A nanobody against a DUF4936 domain-containing protein from Orrella marina

The target, which may be one domain of the full protein, has this sequence: MGTGRTCKGACRVFLFVYYKFIAQAYPSIATQLAELETTVHERFPEVSIRLLRRPEADSSGQQTWMEMYEIQGRDLPGLQSLLSELVDRLGLPPKRAIEVFIAPGE

The starting binder is a 118-residue nanobody: QVQLVESGGGLVRPGGSLRLSCAASGSDFVFPLMGWYRQAPGKQRELVARIYLSGTTKYADSVKGRFTISRDNAKNAVYLQMNSLKPEDTAVYYCNALLRVGTSKLYWGQGTQVTVSS

Modelled complex:
Amino acid sequence: MGTGRTCKGACRVFLFVYYKFIAQAYPSIATQLAELETTVHERFPEVSIRLLRRPEADSSGQQTWMEMYEIQGRDLPGLQSLLSELVDRLGLPPKRAIEVFIAPGE
Amino acid sequence: QVQLVESGGGLVRPGGSLRLSCAASGSDFVFPLMGWYRQAPGKQRELVARIYLSGTTKYADSVKGRFTISRDNAKNAVYLQMNSLKPEDTAVYYCNALLRVGTSKLYWGQGTQVTVSS
């Protein structure tokens, strides 16, 4: 049994980042996400990234998008720091829900 | 699955021009982002230029006004026109491309040497 404080360095971690936005307020979001993805892949070559969205806007017209990252546990702090910098620099939606998971058998 | 192949490198005198080409094979998909990077001996690889599917471009400050990136989506190709070449442009040039099929992946070419020397 490990220390129990954090996922060990070799453990896979799943970071889920999701947010809502009105499409008209973010007309360049697809371009900015491509730059974000490229930057993350350059810094963390083993990262897995998947982009998802809800099929429909909600009743107030908001889109919901999700960025799912799979990464080694030791890289999670660096990834979160980089994502924070990119969100600010690229002007991506700033209000985000962030959730961290590991596999149930860890 | 996706293979990127660069060409067009070579030896050129200062003030000269070269045109680099990079073609993707093994996929009919359109790439949201393609780009050129370079690495000189003993230095870290650095961004030279990016081009997005929208046609938007981005350049390193050191090459603005001298280099032009373009793409041909029908051929899945990206190009770098390099004018007014300087000795400090000497490097191995790599193309890359972002693809989203399932997960997002960044693909790299093998590199092509550009040498600017009298």
């Amino acid at each position: 049994m490990g220390t129990g404080r954090t996922c060990k360095g070799a453990c896979r971690v799943f970071l889920f980042v999701y947010y809502k936005f009105i499409a008209q307020a973010y007309p360049s979001i697809a371009t900015q996400l491509a730059e974000l993805e490229t930057t993350v892949h350059e810094r963390f070559p083993e990262v897995s990234i998947r982009l998802l969205r809800r099929p429909e806007a909600d009743s107030s017209g908001q889109q919901t998008w999700m960025e799912m990252y799979e990464i080694q546990g030791r890289d999670l702090p660096g990834l979160q720091s980089l994502l924070s910098e990119l969100v600010d620099r690229l002007g991506l939606p700033p209000k985000r829900a962030i959730e961290v998971f590991i596999a149930p058998g860890e | 699955q996706v293979q990127l192949v660069e060409s067009g490198g070579g030896l050129v005198r200062p003030g000269g021009s070269l045109r680099l080409s990079c073609a993707a094979s093994g996929s009919d998909f359109v790439f949201p982002l393609m780009g050129w990077y370079r690495q000189a001996p003993g230095k870290q690889r650095e961004l030279v230029a990016r081009i997005y599917l929208s046609g938007t471009t981005k350049y390193a400050d050191s090459v603005k006004g001298r280099f032009t990136i373009s793409r041909d989506n029908a051929k899945n190709a990206v190009y770098l026109q390099m004018n007014s070449l300087k000795p400090e442009d000497t490097a191995v040039y790599y193309c890359n491309a972002l693809l989203r099929v399932g997960t997002s992946k960044l693909y790299w070419g093998q590199g092509t040497q550009v040498t600017v020397s009298s």

Residues are numbered sequentially along each chain, without an antibody numbering scheme. Every structure and outcome described here is computed, and none has been measured.

The site has two parts: a helical face of the target bearing Thr31, Ala34, Glu35, Glu37, Thr38, His41 and Glu42, and a strand running from Ser48 to Leu51. In the starting binder, Leu33 of CDR1 rests on target Ala34 and Thr38, and framework Tyr37 hydrogen-bonds to target Glu42. From CDR2, Tyr52 lies along the helix, Arg50 forms salt bridges with target Glu35 and Glu42, and Lys58 also pairs with Glu35. CDR3 spans both parts, with Leu98 and Leu106 on the helix and Arg100 and Ser104 touching helix and strand.

The first variant carries S54D, in CDR2, and the prediction, in a word, is better. Ser54 only grazes target Thr31, whereas aspartate forms a hydrogen bond with it. A carboxylate is a good acceptor for a threonine hydroxyl, which plausibly explains the gain. This variant becomes the best design so far.

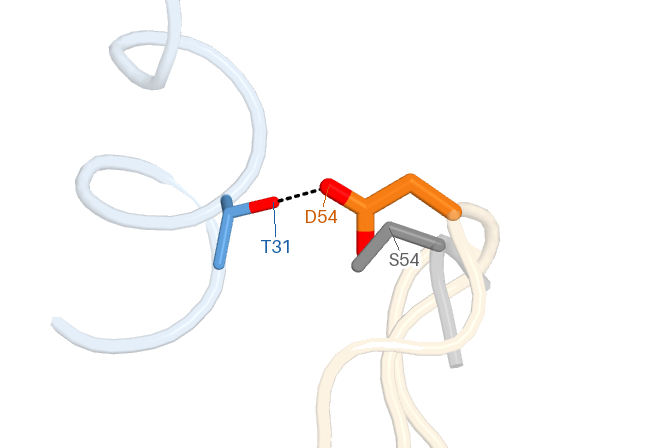
S54D beside target Thr31, with the old side chain in gray, the new one in orange and the target residue in blue. Dashes in these pictures mark polar contacts in a single prediction; the text counts only contacts that most of the models share.

If S104M is made in CDR3, binding is predicted to be severely compromised. Ser104 hydrogen-bonds to target Glu37 and His41, while its backbone bonds to His41 and to the backbone of Ile49. Methionine lies against all three but retains only the backbone bond to Ile49, and binder Leu106 loses its contacts with target Thr38 and His41. Nonpolar bulk seems a poor substitute for a small hydroxyl here, and serine stays.

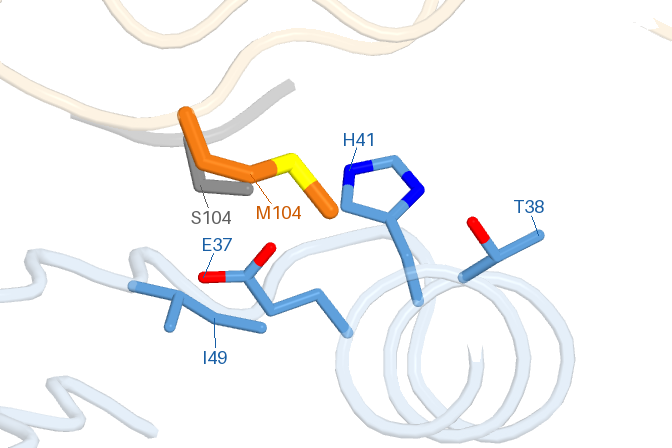
S104M with target Glu37, Thr38, His41 and Ile49.

With V101S introduced, the computed affinity holds steady. Neither valine nor serine at this CDR3 position makes lasting contact with the target, so the change in polarity probably has little to act on. The edit is not carried forward.

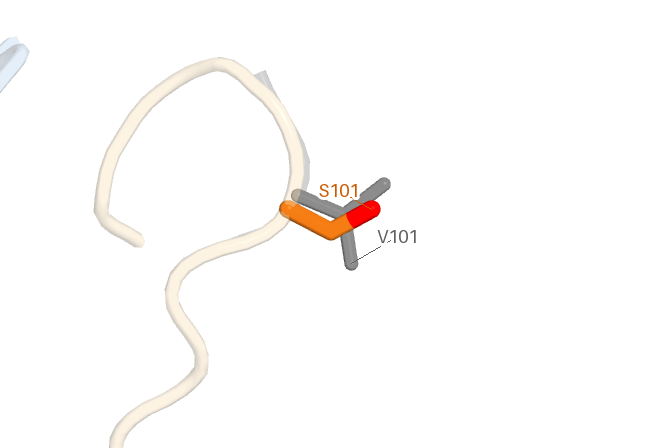
V101S, with no target residue near enough to be drawn.

Were the binder to take on T103N, the expected result would be essentially no change in binding. Thr103, in CDR3, skims target Ser48, Ile49 and Arg50, and asparagine forms hydrogen bonds with the target's Ser48 and Arg50. These may do little more than replace bonds to water. Threonine is retained.

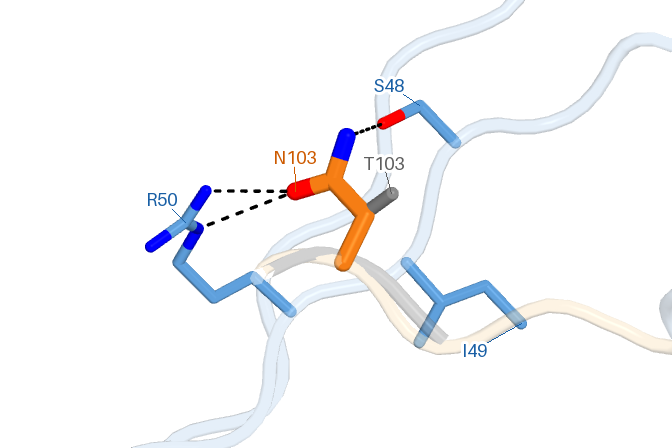
T103N with target Ser48, Ile49 and Arg50.

With S104L installed, the nanobody is predicted to be a far inferior binder. No reliable placement on the target emerges, so the leucine's contacts cannot be described. Like methionine, it is larger than serine and lacks a hydroxyl for target Glu37 and His41, which supports the inference that this position needs a small polar residue. The edit is dropped.

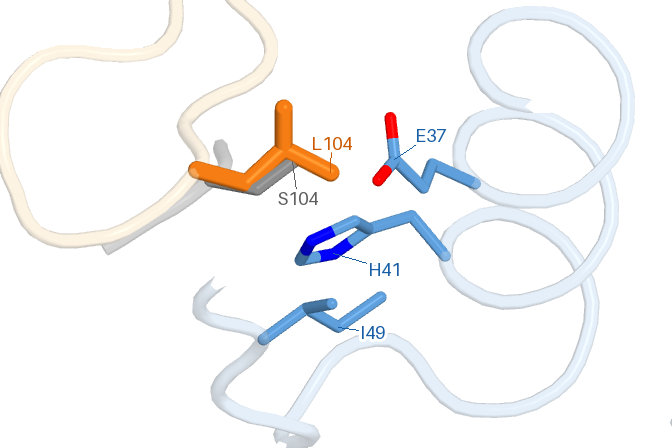
S104L with target Glu37, His41 and Ile49.

With L98I in place, the modelled binder engages the target less well than the best design so far does. Leu98 sits against target Ala34 and Glu37, while isoleucine reaches only Glu37. Binder Arg50 gains a contact with target Thr38, apparently without compensating. Moving the side-chain branch nearer the backbone probably spoils the fit to the helix, and leucine stays.

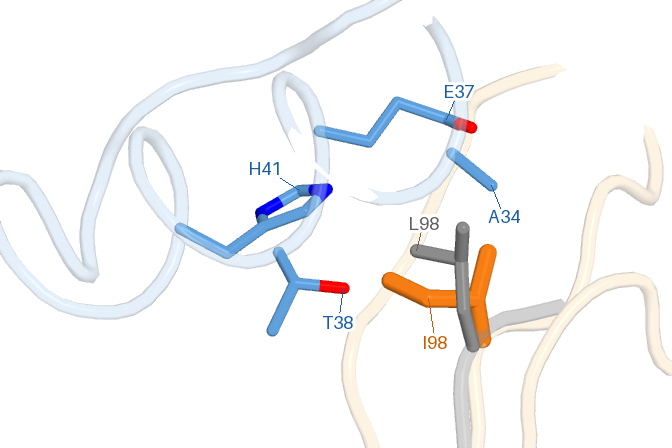
L98I with target Ala34, Glu37, Thr38 and His41.

For L98N, the prediction can be summed up as much worse. The variant has no dependable bound arrangement from which to read contacts. Asparagine resembles leucine in size and branching but is polar, which suggests that the packing against target Ala34 and Glu37 needs a hydrocarbon surface as well as a suitable shape. The edit is set aside.

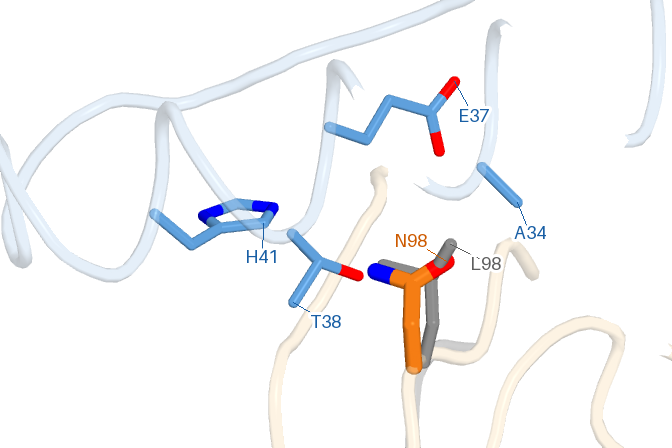
L98N with target Ala34, Glu37, Thr38 and His41.

If D28T is made in CDR1, binding is expected to be largely untouched. The edit removes a negative charge, which might matter near so acidic a helix, but neither residue holds any steady contact with the target. Asp28 remains.

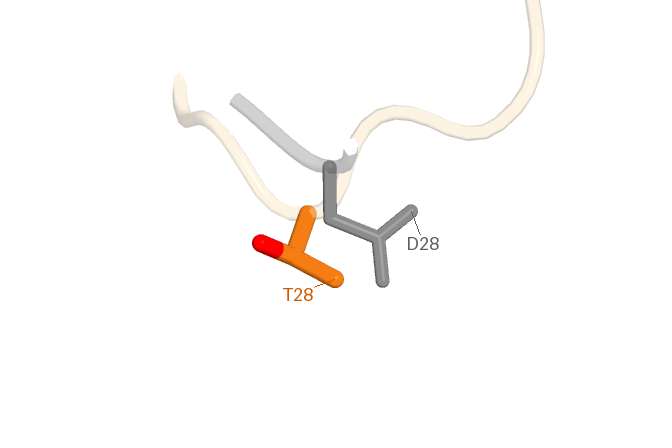
D28T, with no target residue close enough to appear.

With L33A introduced, the predicted affinity rises. Leu33 presses against target Ala34 and Thr38, and alanine scarcely reaches either, but binder Arg50 now settles against Thr38. The smaller side chain may let its neighbours fit the helix more comfortably, although the contacts do not establish this. The best design so far becomes S54D+L33A.

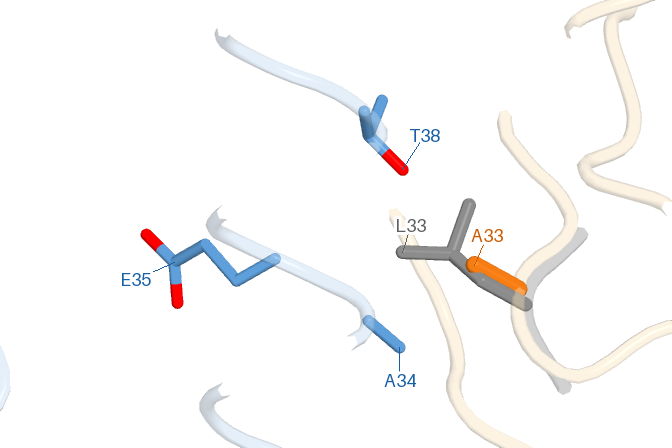
L33A with target Ala34, Glu35 and Thr38.

Were this design to take on K58T, the computed result would be about the same binding. The salt bridge from Lys58 to target Glu35 disappears, and threonine finds no steady partner. Meanwhile, target Thr38 loses its contact with binder Arg50 and gains one with binder Leu98. The salt bridge seems either to be worth little or to be offset by this adjustment. Lysine is kept.

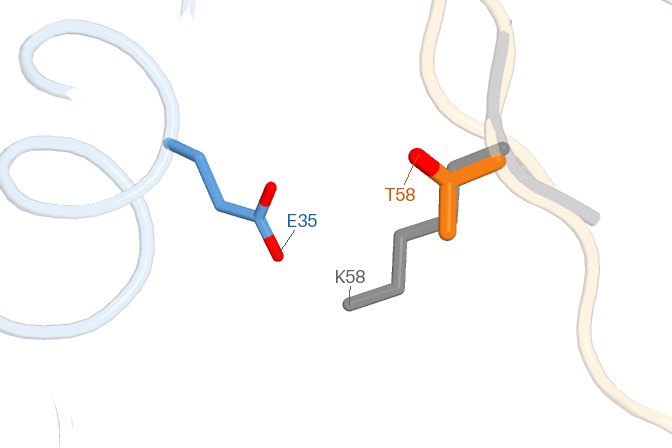
K58T with target Glu35.

With R50N installed in CDR2, the nanobody is predicted to be a superior binder. In the preceding design, its Arg50 lies against target Thr38 and pairs with Glu42, whereas asparagine only brushes Thr38. Framework Arg45 takes over the salt bridge to Glu42, binder Leu106 gains contact with the same glutamate, and binder Lys58 packs against target Glu35. The hydrogen bonds from binder Tyr37 to Glu42 and from binder Tyr52 to Glu35 are lost. The benefit probably comes from this wider rearrangement, since asparagine itself touches so little. The best design so far is now S54D+L33A+R50N.

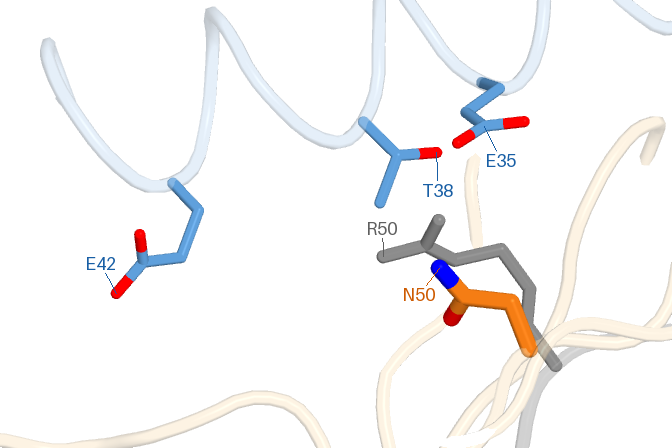
The binder edit R50N with target Glu35, Thr38 and Glu42.

With T103P in place, the target is predicted to be engaged about as well as before. Proline rests against the target's Arg50, where threonine only skims the strand. As with asparagine at this position, added contact brings no clear benefit, and the edit is not adopted.

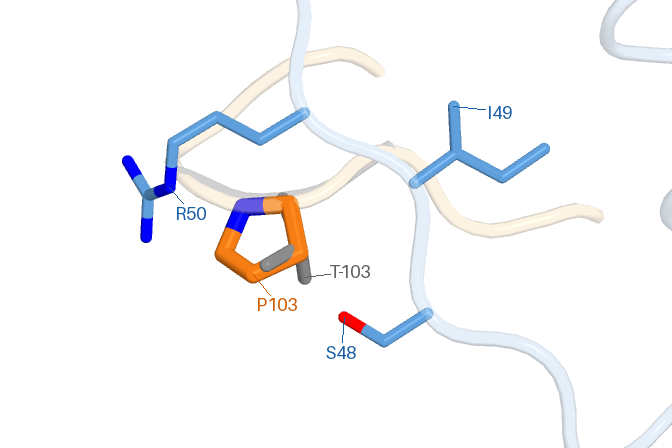
T103P with target Ser48, Ile49 and Arg50.

The computed verdict on A33F is, in short, far worse. Phenylalanine makes contact with target Thr38, and binder Tyr37 regains its hydrogen bond to target Glu42. However, binder Arg45 loses its salt bridge to Glu42, and binder Asp54 and Thr56 no longer pack against target Thr31. Losses at both ends of the helical face suggest that the ring acts as a wedge, consistent with the earlier preference for alanine over leucine. Ala33 stays.

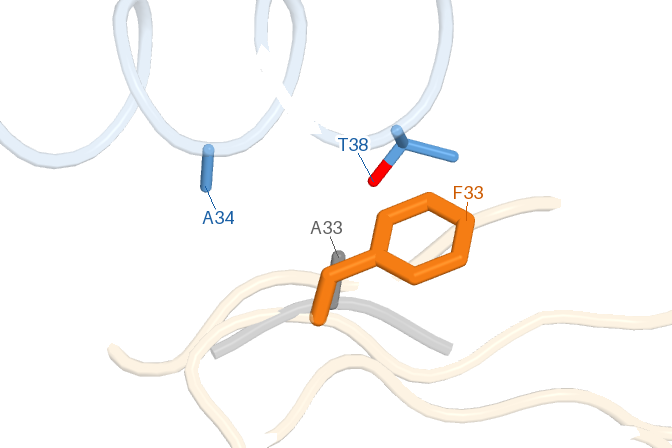
A33F with target Ala34 and Thr38.

If V30P is made in CDR1, modelled binding is much the same. Neither residue has a lasting contact with the target, and a new contact between binder Arg100 and target Glu37 brings no evident advantage. Valine is retained.

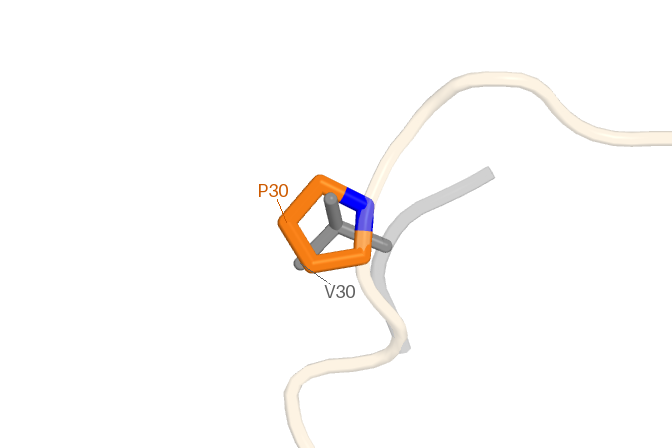
V30P, with no target residue within drawing distance.

With L98P introduced, the expected affinity falls sharply, and the variant cannot be placed on the target with any certainty. Proline lacks leucine's reach toward target Ala34 and Glu37, and its constrained backbone may also distort CDR3. Leu98 is kept.

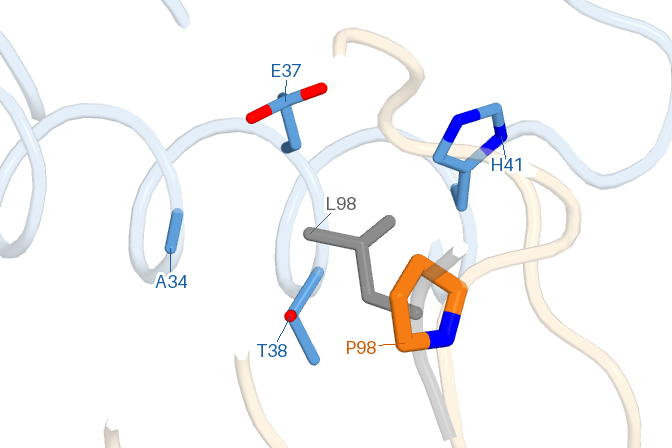
L98P, laid onto the earlier design's pose, with target Ala34, Glu37, Thr38 and His41.

Were the binder to take on Y52V, the predicted result would be a loss of binding. Tyr52 covers target Thr31, Ala34 and Glu35, while valine touches only Thr31. The broad ring can span a turn of the helix, which valine appears too short to do. Tyrosine stays.

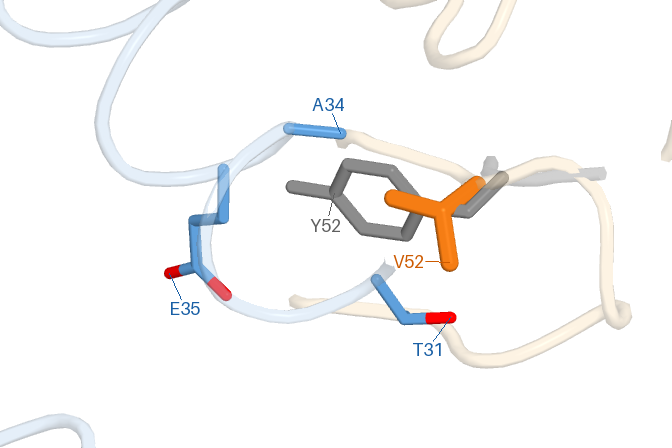
Y52V with target Thr31, Ala34 and Glu35.

The best design overall is S54D+L33A+R50N. It is predicted to bind far better than the starting nanobody, and its interface is modelled with confidence. Its sequence is: QVQLVESGGGLVRPGGSLRLSCAASGSDFVFPAMGWYRQAPGKQRELVANIYLDGTTKYADSVKGRFTISRDNAKNAVYLQMNSLKPEDTAVYYCNALLRVGTSKLYWGQGTQVTVSS

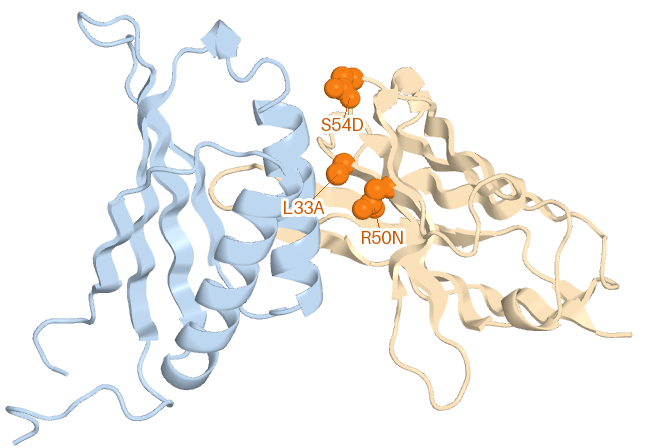
The final complex, with the target in pale blue, the binder in pale orange and the side chains that differ from the start as orange spheres.

Against this target, the predictions favor a binder that keeps three side chains: the small hydroxyl of Ser104 for target Glu37 and His41, the nonpolar shape of Leu98 for target Ala34 and Glu37, and the broad ring of Tyr52 across target Thr31, Ala34 and Glu35. They also favor a hydrogen-bond acceptor such as aspartate at binder position 54, facing target Thr31, and short side chains at binder positions 33 and 50, facing target Thr38. Binder Tyr37, Arg45, Leu106 and Trp108 gather around target Glu42, and binder Arg100 pairs with target Glu37, although no variant tests these positions.

The predictions weigh against bulk at binder positions 33 and 104, against altered branching, polarity or proline at 98, and against trading the ring at 52 for a short side chain. They are indifferent to the edits tried at 28, 30, 58, 101 and 103. Overall, they appear to favor a close, uncrowded fit along the helix over simply adding hydrogen bonds or salt bridges.